Designing a minibinder against a Streptomyces RelE/ParE toxin

The target is a type II toxin-antitoxin system RelE/ParE family toxin from Streptomyces.

Target sequence: MSSAQSTALEPILSVQAREEYHSLNDAQASVIDRALGMLARDPEARGTVDEGQGARRAFVSQELQIRYGTHEQYLVIAEIIVTGGGFLLGGGA

Starting binder sequence: NLELEILIDFLGEGIYSEEEKKEVREIVREIIKEVIEIIKDEIKNAKSSPTMRVNVIVVPKGTVFVIVPFGGRTFFFPRKLKKKNQ

In silico complex, binder last:
């Protein structure tokens, strides 16, 4: 079986996910960019769960999650979710 | 009552005929009906008017992705435009 080759999926963001991405700060966006690349190569990687109805969830960091699905050559991003983690840090300084 | 928010993104501007755009709207309408049947008890039991956000992505090869986040779940429906299969 020759599945060792990279078969990276093409990420596509929904309008909702695109809006959510653009609301991220630079550090969060960088983390999401890396996660999208990883999911495109392995959408069932460790840290992801099957939520049924064609949807999956990736726990990207303690504060960031992605809901997505795959079909044909596409990795379709439904939502980018910011949990309350950054709220507790008070914005750092 | 159910409030609908429908967001349609046609990737590749200018390559979709009016017939294809009409077909996309029909696909979306059919899927919304399917989802409403699945969640109808949640709608009836809601204390306020819930919102269903429907995200639609149409790609140049003619696949239509309809994505419906609702109630902590996300419904994912891939479909195909008839004319793009030629």
């Amino acid at each position: 079986m020759s599945s060792a080759q990279s078969t990276a999926l093409e990420p596509i963001l929904s309008v909702q996910a695109r809006e959510e991405y653009h609301s991220l700060n630079d550090a969060q966006a960088s983390v999401i960019d890396r996660a999208l690349g990883m999911l495109a190569r392995d959408p069932e990687a460790r840290g992801t769960v099957d939520e049924g109805q064609g949807a999956r969830r990736a726990f990207v960091s303690q504060e960031l999650q992605i809901r997505y699905g795959t079909h044909e050559q596409y990795l379709v991003i439904a939502e980018i979710i910011v949990t309350g983690g950054g709220f507790l840090l008070g914005g750092g300084a | 009552n159910l409030e609908l928010e429908i967001l349609i993104d046609f990737l590749g501007e200018g390559i979709y005929s009016e017939e294809e755009k009409k077909e996309v709207r029909e696909i979306v309408r059919e899927i919304i009906k399917e989802v409403i049947e699945i969640i109808k008890d949640e709608i009836k039991n809601a204390k306020s008017s819930p919102t269903m956000r429907v995200n639609v992505i149409v790609v140049p090869k003619g696949t239509v992705f309809v994505i419906v986040p609702f109630g902590g779940r996300t419904f994912f429906f891939p479909r195909k435009l008839k004319k793009k299969n030629q």

All structures and binding outcomes here are computed predictions, not measurements.

What happens when the binder takes phenylalanine in place of Gly12, threonine in place of Arg73 and leucine in place of Phe76? Gly12 has no lasting contact, Arg73 grazes target Gln53 and Arg67, and Phe76 lies against target Gly54, Gly69, His71 and Val76. Predicted affinity falls, so the start remains the running best. Leu76 keeps a backbone hydrogen bond to target Gln53 but loses His71, though the other edits may also matter.

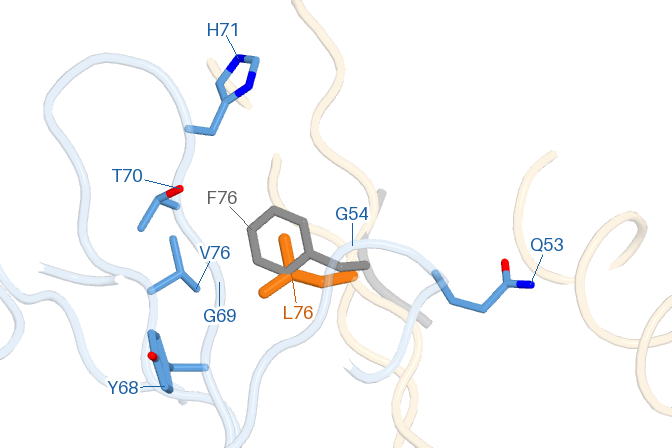
Leucine (orange) in place of Phe76 (gray), with target residues including Gln53, His71 and Val76 in blue. Each close-up shows one of several predicted models, with close polar atoms joined by dashes; the description keeps to bonds found in a majority of the models.

How about isoleucine in place of Leu7, glutamate in place of Thr74 and glutamine in place of Pro78? Leu7 touches target Val15, Thr74 hydrogen-bonds to target Arg67 and Glu79, and Pro78 meets target His71. The design scores far below the running best and cannot be placed reliably. Repulsion between the new glutamate and target Glu79 is one possible cause.

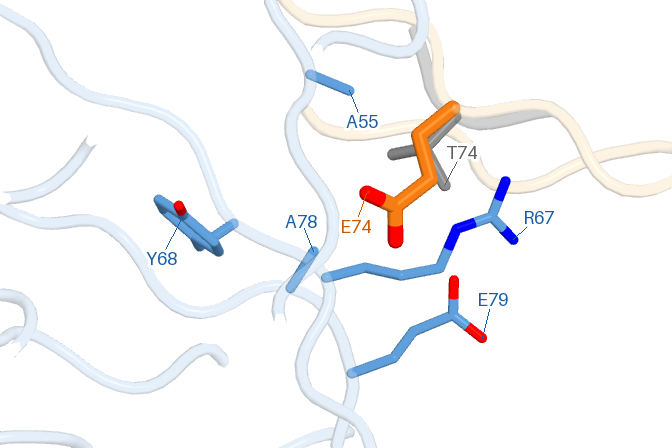
Glutamate in place of Thr74, overlaid on the earlier pose near target Ala55, Arg67 and Glu79.

What if threonine in place of Arg73 and leucine in place of Phe76 return, now with proline in place of Tyr16, a loop residue without lasting contacts? The design scores about level with the running best. Leu76 loses target Gly69 and His71 but holds Gln53, Gly54 and Val76, suggesting that the aromatic ring is dispensable.

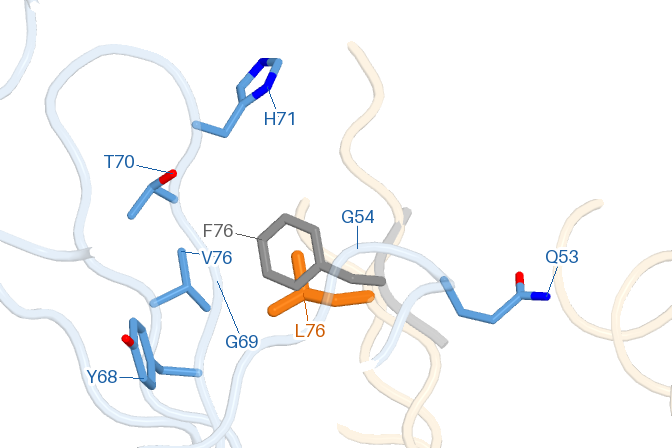
Leucine in place of Phe76, beside target Gln53, Gly54 and Val76.

What comes of glutamate in place of Leu7, phenylalanine in place of Arg53 and lysine in place of Phe65? Leu7 meets target Val15, Arg53 meets target Gln16, and Phe65 nestles among target His71, Tyr74 and Val76. Predicted affinity falls steeply, with no dependable model of the complex. Putting charges at two hydrophobic contacts is a likely reason.

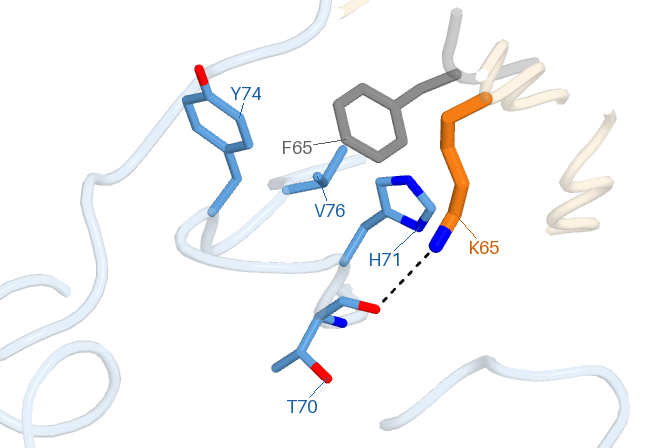
Lysine in place of Phe65, near target His71, Tyr74 and Val76.

How does leucine in place of Phe76 fare alongside glutamate in place of Lys44 and asparagine in place of Pro69? Lys44, in the helix, has no steady partner on the target, while Pro69, in the third strand, rests against target Glu79. Predicted affinity rises, and all three edits enter the running best. Asn69 hydrogen-bonds to target Gln16, and binder Thr74 now leans on target Arg67. The amide may suit this polar patch, though its effect is not isolated.

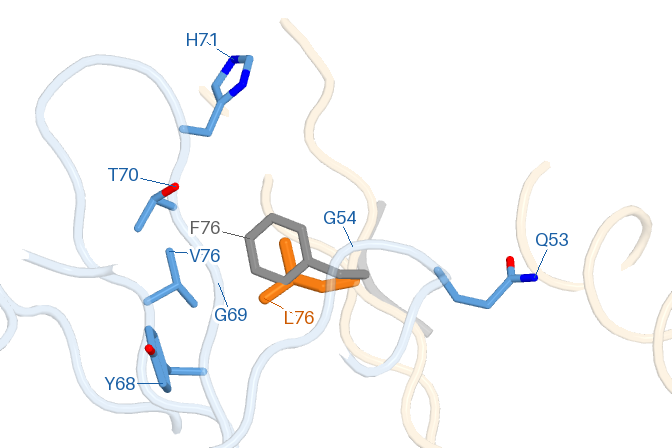
Leucine in place of Phe76, with target Gln53, Gly54, Gly69 and Val76.

What follows from aspartate in place of Asn55, aspartate in place of Thr63 and arginine in place of Leu76? Asn55 touches target Ser14, Thr63 hydrogen-bonds to target Glu72, and Leu76 covers target Gly54 and Val76. The design is far inferior by the score, and its placement is uncertain. Asp63 may repel target Glu72, and arginine probably suits the nonpolar leucine site poorly.

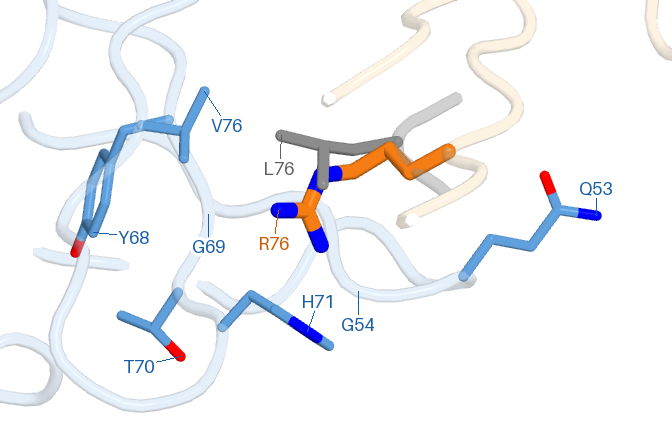
Arginine in place of Leu76, near target Gly54, His71 and Val76.

And alanine in place of Val28, aspartate in place of Lys61 and tryptophan in place of Phe75? Helical Val28 has no lasting contact, Lys61 brushes target Gln73 and Tyr74 from a loop, and Phe75 lies against target Gln53. This design scores above the running best and replaces it. Trp75 keeps the same partner, while Asp61 hydrogen-bonds to target Tyr74. That bond may explain the gain, although binder Thr63 loses its bond to target Glu72.

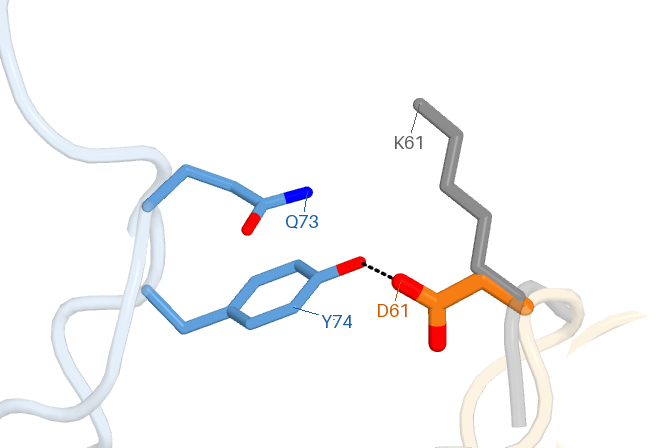
Aspartate in place of Lys61, beside target Gln73 and Tyr74.

What about leucine in place of Asn55, methionine in place of Val59 and isoleucine in place of Asp61? Asn55 hydrogen-bonds to the backbone and side chain of target Gln16, while Val59 and Asp61 both engage target Tyr74. Predicted affinity falls sharply, and no trustworthy arrangement emerges. Leucine and isoleucine side chains cannot form the old hydrogen bonds, which probably contributes.

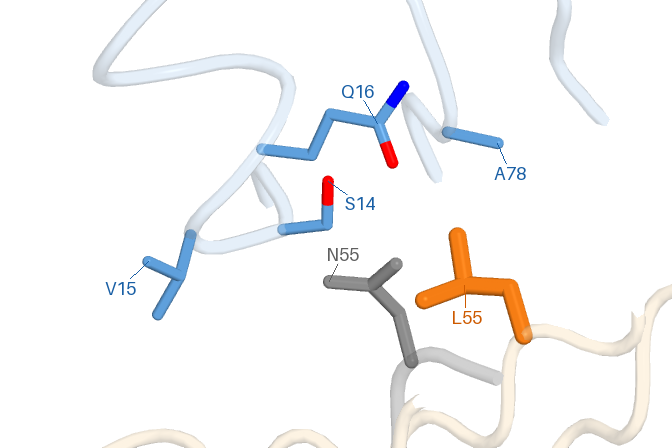
Leucine in place of Asn55, near target Ser14, Val15 and Gln16.

How does the binder respond to leucine in place of Val59, methionine in place of Thr63 and phenylalanine in place of Ile67? Val59 touches target Tyr74, Thr63 skims the region around target Glu72, and Ile67 meets target Ala78. The design scores far below the running best. Leu59 adds target Ile12, Met63 reaches target His71, and Phe67 spreads over target Val76, Ile77 and Ala78. However, binder Leu76 loses target Val76, so the larger ring may crowd its neighbor.

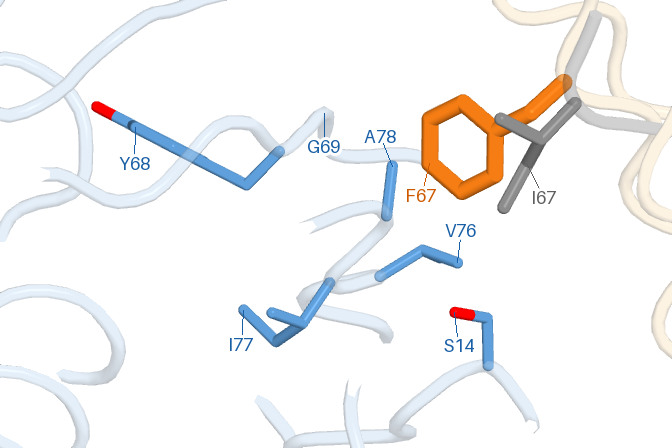
Phenylalanine in place of Ile67, with target Val76, Ile77 and Ala78.

What changes with asparagine in place of Glu3, valine in place of Leu4 and phenylalanine in place of Trp75? Only Trp75 has a steady partner, target Gln53. Predicted affinity is essentially unchanged, and the running best stays. Phe75 makes the same contact, so either ring seems adequate.

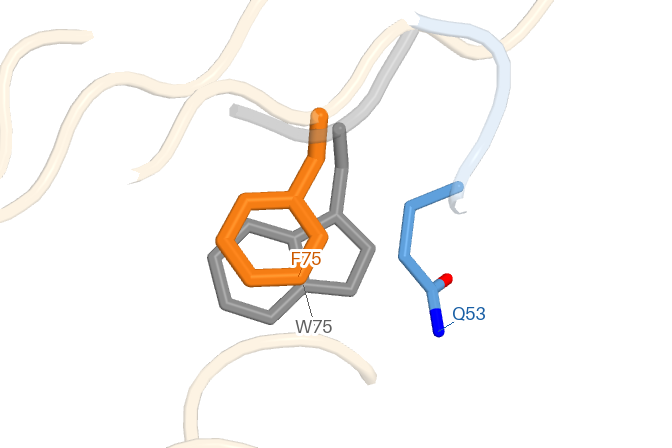
Phenylalanine in place of Trp75, beside target Gln53.

Where do leucine in place of Phe65, tryptophan in place of Ile67 and methionine in place of Leu76 lead? The old residues together cover the surface around target Val76 and Ala78. The design is far inferior by the score. Trp67 reaches target Tyr68, Gly69 and Val76, but Leu65 loses target Tyr74 and Met76 retains only its backbone bond. Contacts with target Ser14, Val15 and Arg18 also break, suggesting that the reshaped center shifts the whole sheet.

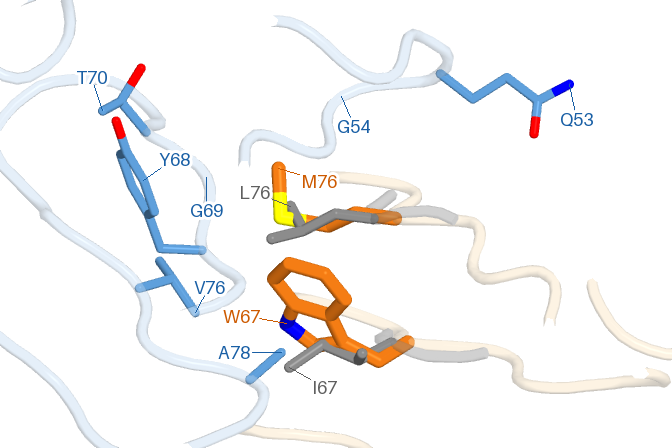
Methionine in place of Leu76 and tryptophan in place of Ile67, near target Gly54, Tyr68, Val76 and Ala78.

What results from threonine in place of Leu7, alanine in place of Val59 and glutamate in place of Arg73? The first two touch target Val15 and Tyr74 respectively, and Arg73 grazes target Arg67. The design roughly ties with the running best, which is retained. Thr7 and Ala59 keep those partners and Glu73 remains peripheral, so these sites appear tolerant.

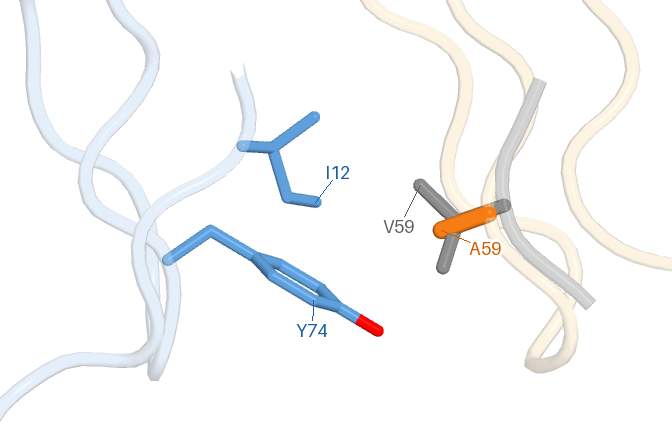
Alanine in place of Val59, with target Ile12 and Tyr74.

What if the binder carries histidine in place of Asn55, valine in place of Asp61 and threonine in place of Trp75? Asn55 and Asp61 hydrogen-bond to target Gln16 and Tyr74 respectively, and Trp75 rests on target Gln53. Predicted affinity falls a long way. Thr75 gains a hydrogen bond to Gln53, but His55 and Val61 lose the bonds of their predecessors, a plausible source of the drop.

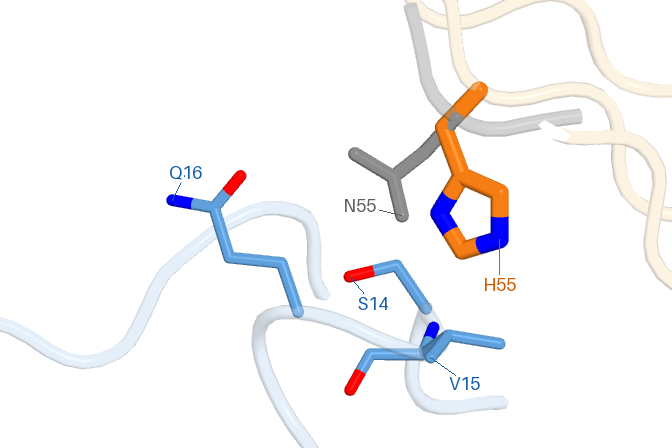
Histidine in place of Asn55, beside target Ser14, Val15 and Gln16.

How about glutamate in place of Asp9, glutamate in place of Ile57 and tyrosine in place of Arg73? Asp9 forms a salt bridge with target Arg18, Ile57 lies over target Ile12 and Ser14, and Arg73 brushes target Arg67. The design scores below the running best. The salt bridge survives and Glu57 bonds to the backbone of target Val15, but binder Asn55 loses its bond to the side chain of target Gln16. A charge beside target Ile12 may also be costly.

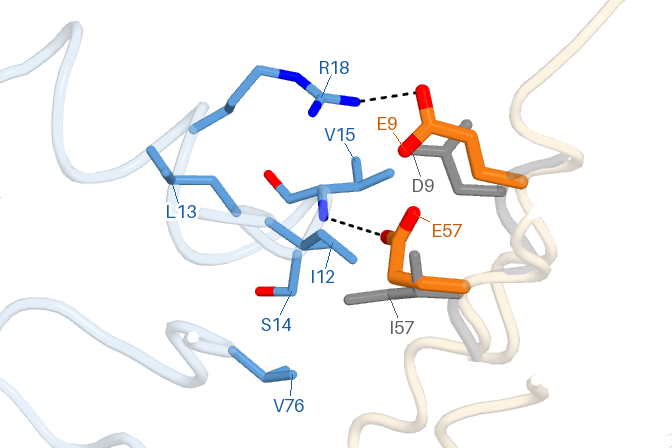
Glutamate in place of both Ile57 and Asp9, near target Ile12, Ser14, Val15 and Arg18.

What is the effect of tyrosine in place of Gly12, leucine in place of Glu13 and serine in place of Asp61? Among these loop residues, only Asp61 holds the target, through Tyr74. The design is inferior by the score. Ser61 loses that hydrogen bond, which may outweigh binder Thr63 regaining target Glu72. Replacing the flexible glycine could also strain its loop.

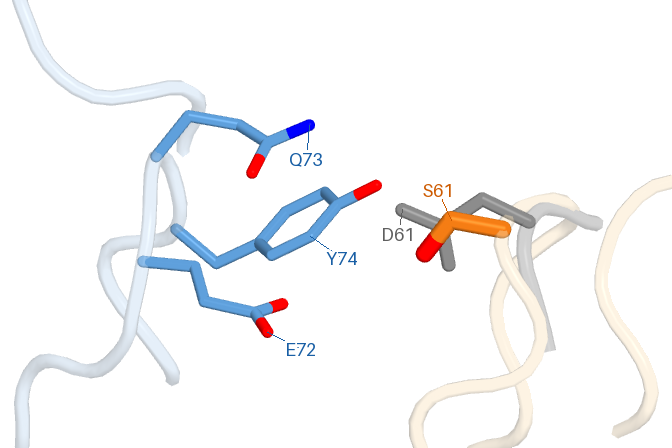
Serine in place of Asp61, with target Glu72, Gln73 and Tyr74.

What do leucine in place of Val59, glutamine in place of Asn69 and valine in place of Arg73 bring? Val59 touches target Tyr74, Asn69 bonds to target Glu79 in the running best, and Arg73 skims target Arg67. Predicted affinity holds about steady, and the edits are not kept. Gln69 preserves the bond, so either amide seems to serve. Leu59 again adds target Ile12, making it an unlikely sole cause of the earlier drop with Met63 and Phe67.

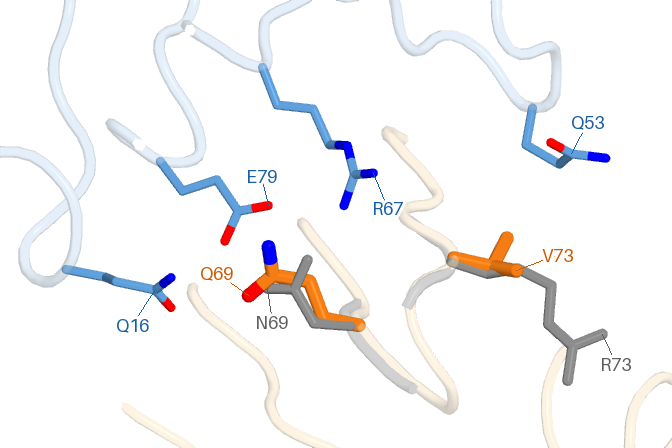
Glutamine in place of Asn69 and valine in place of Arg73, near target Gln16, Gln53, Arg67 and Glu79.

What happens with alanine in place of Leu7, glutamine in place of Arg53 and aspartate in place of Asn55? Leu7 meets target Val15, Arg53 now only grazes target Gln16, and Asn55 hydrogen-bonds to that glutamine. The design scores about the same as the running best, which stands. Ala7 still reaches Val15, and Asp55 bonds to target Ser14 and the backbone of Gln16. Keeping this backbone bond may be what separates aspartate from leucine and histidine, and the earlier fall with Asp55 probably owes more to its companion edits.

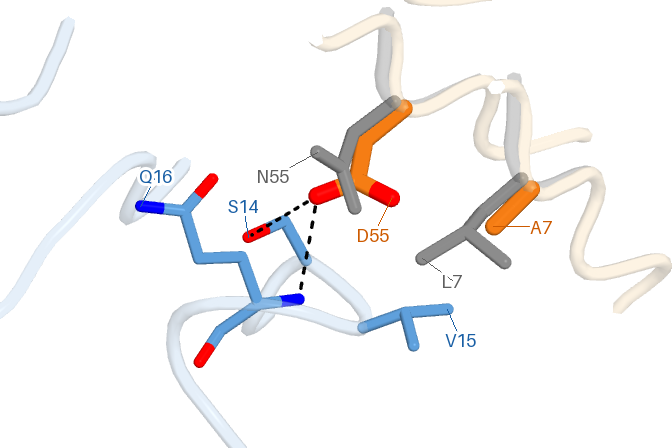
Aspartate in place of Asn55 and alanine in place of Leu7, beside target Ser14, Val15 and Gln16.

The best design overall carries Ala28, Glu44, Asp61, Asn69, Trp75 and Leu76. It is superior to the start by the score, and its interface is modeled with confidence.

Final binder sequence: NLELEILIDFLGEGIYSEEEKKEVREIAREIIKEVIEIIKDEIENAKSSPTMRVNVIVVPDGTVFVIVNFGGRTWLFPRKLKKKNQ

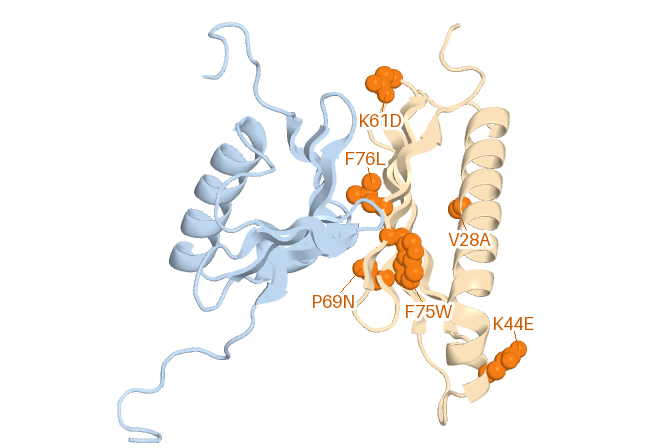
The final complex, with the target pale blue, the binder pale orange and side chains that differ from the start as orange spheres.

The predictions favor a binder sheet with a closely fitted hydrophobic center, although edits always come in groups, so each position's preference is an inference. Binder Phe65, Ile67 and Leu76 cover the surface around target Val76 and Ala78, with Ile57 against target Ile12. Binder position 76 accepts leucine or phenylalanine and pairs its backbone with target Gln53.

Around that center, the favored binder residues are polar: asparagine or aspartate at 55 for the backbone of target Gln16, aspartate at 61 for target Tyr74, an amide at 69 for target Glu79, threonine at 74 for target Arg67 and Glu79, and an acid at 9 for target Arg18. Binder positions 7, 59 and 73 allow some variety, and 75 takes phenylalanine or tryptophan. The predictions argue against charges on the hydrophobic contacts, bulky rings at 67, acids at 63 or 74 facing target glutamates, and side chains that give up hydrogen bonding at 55 or 61.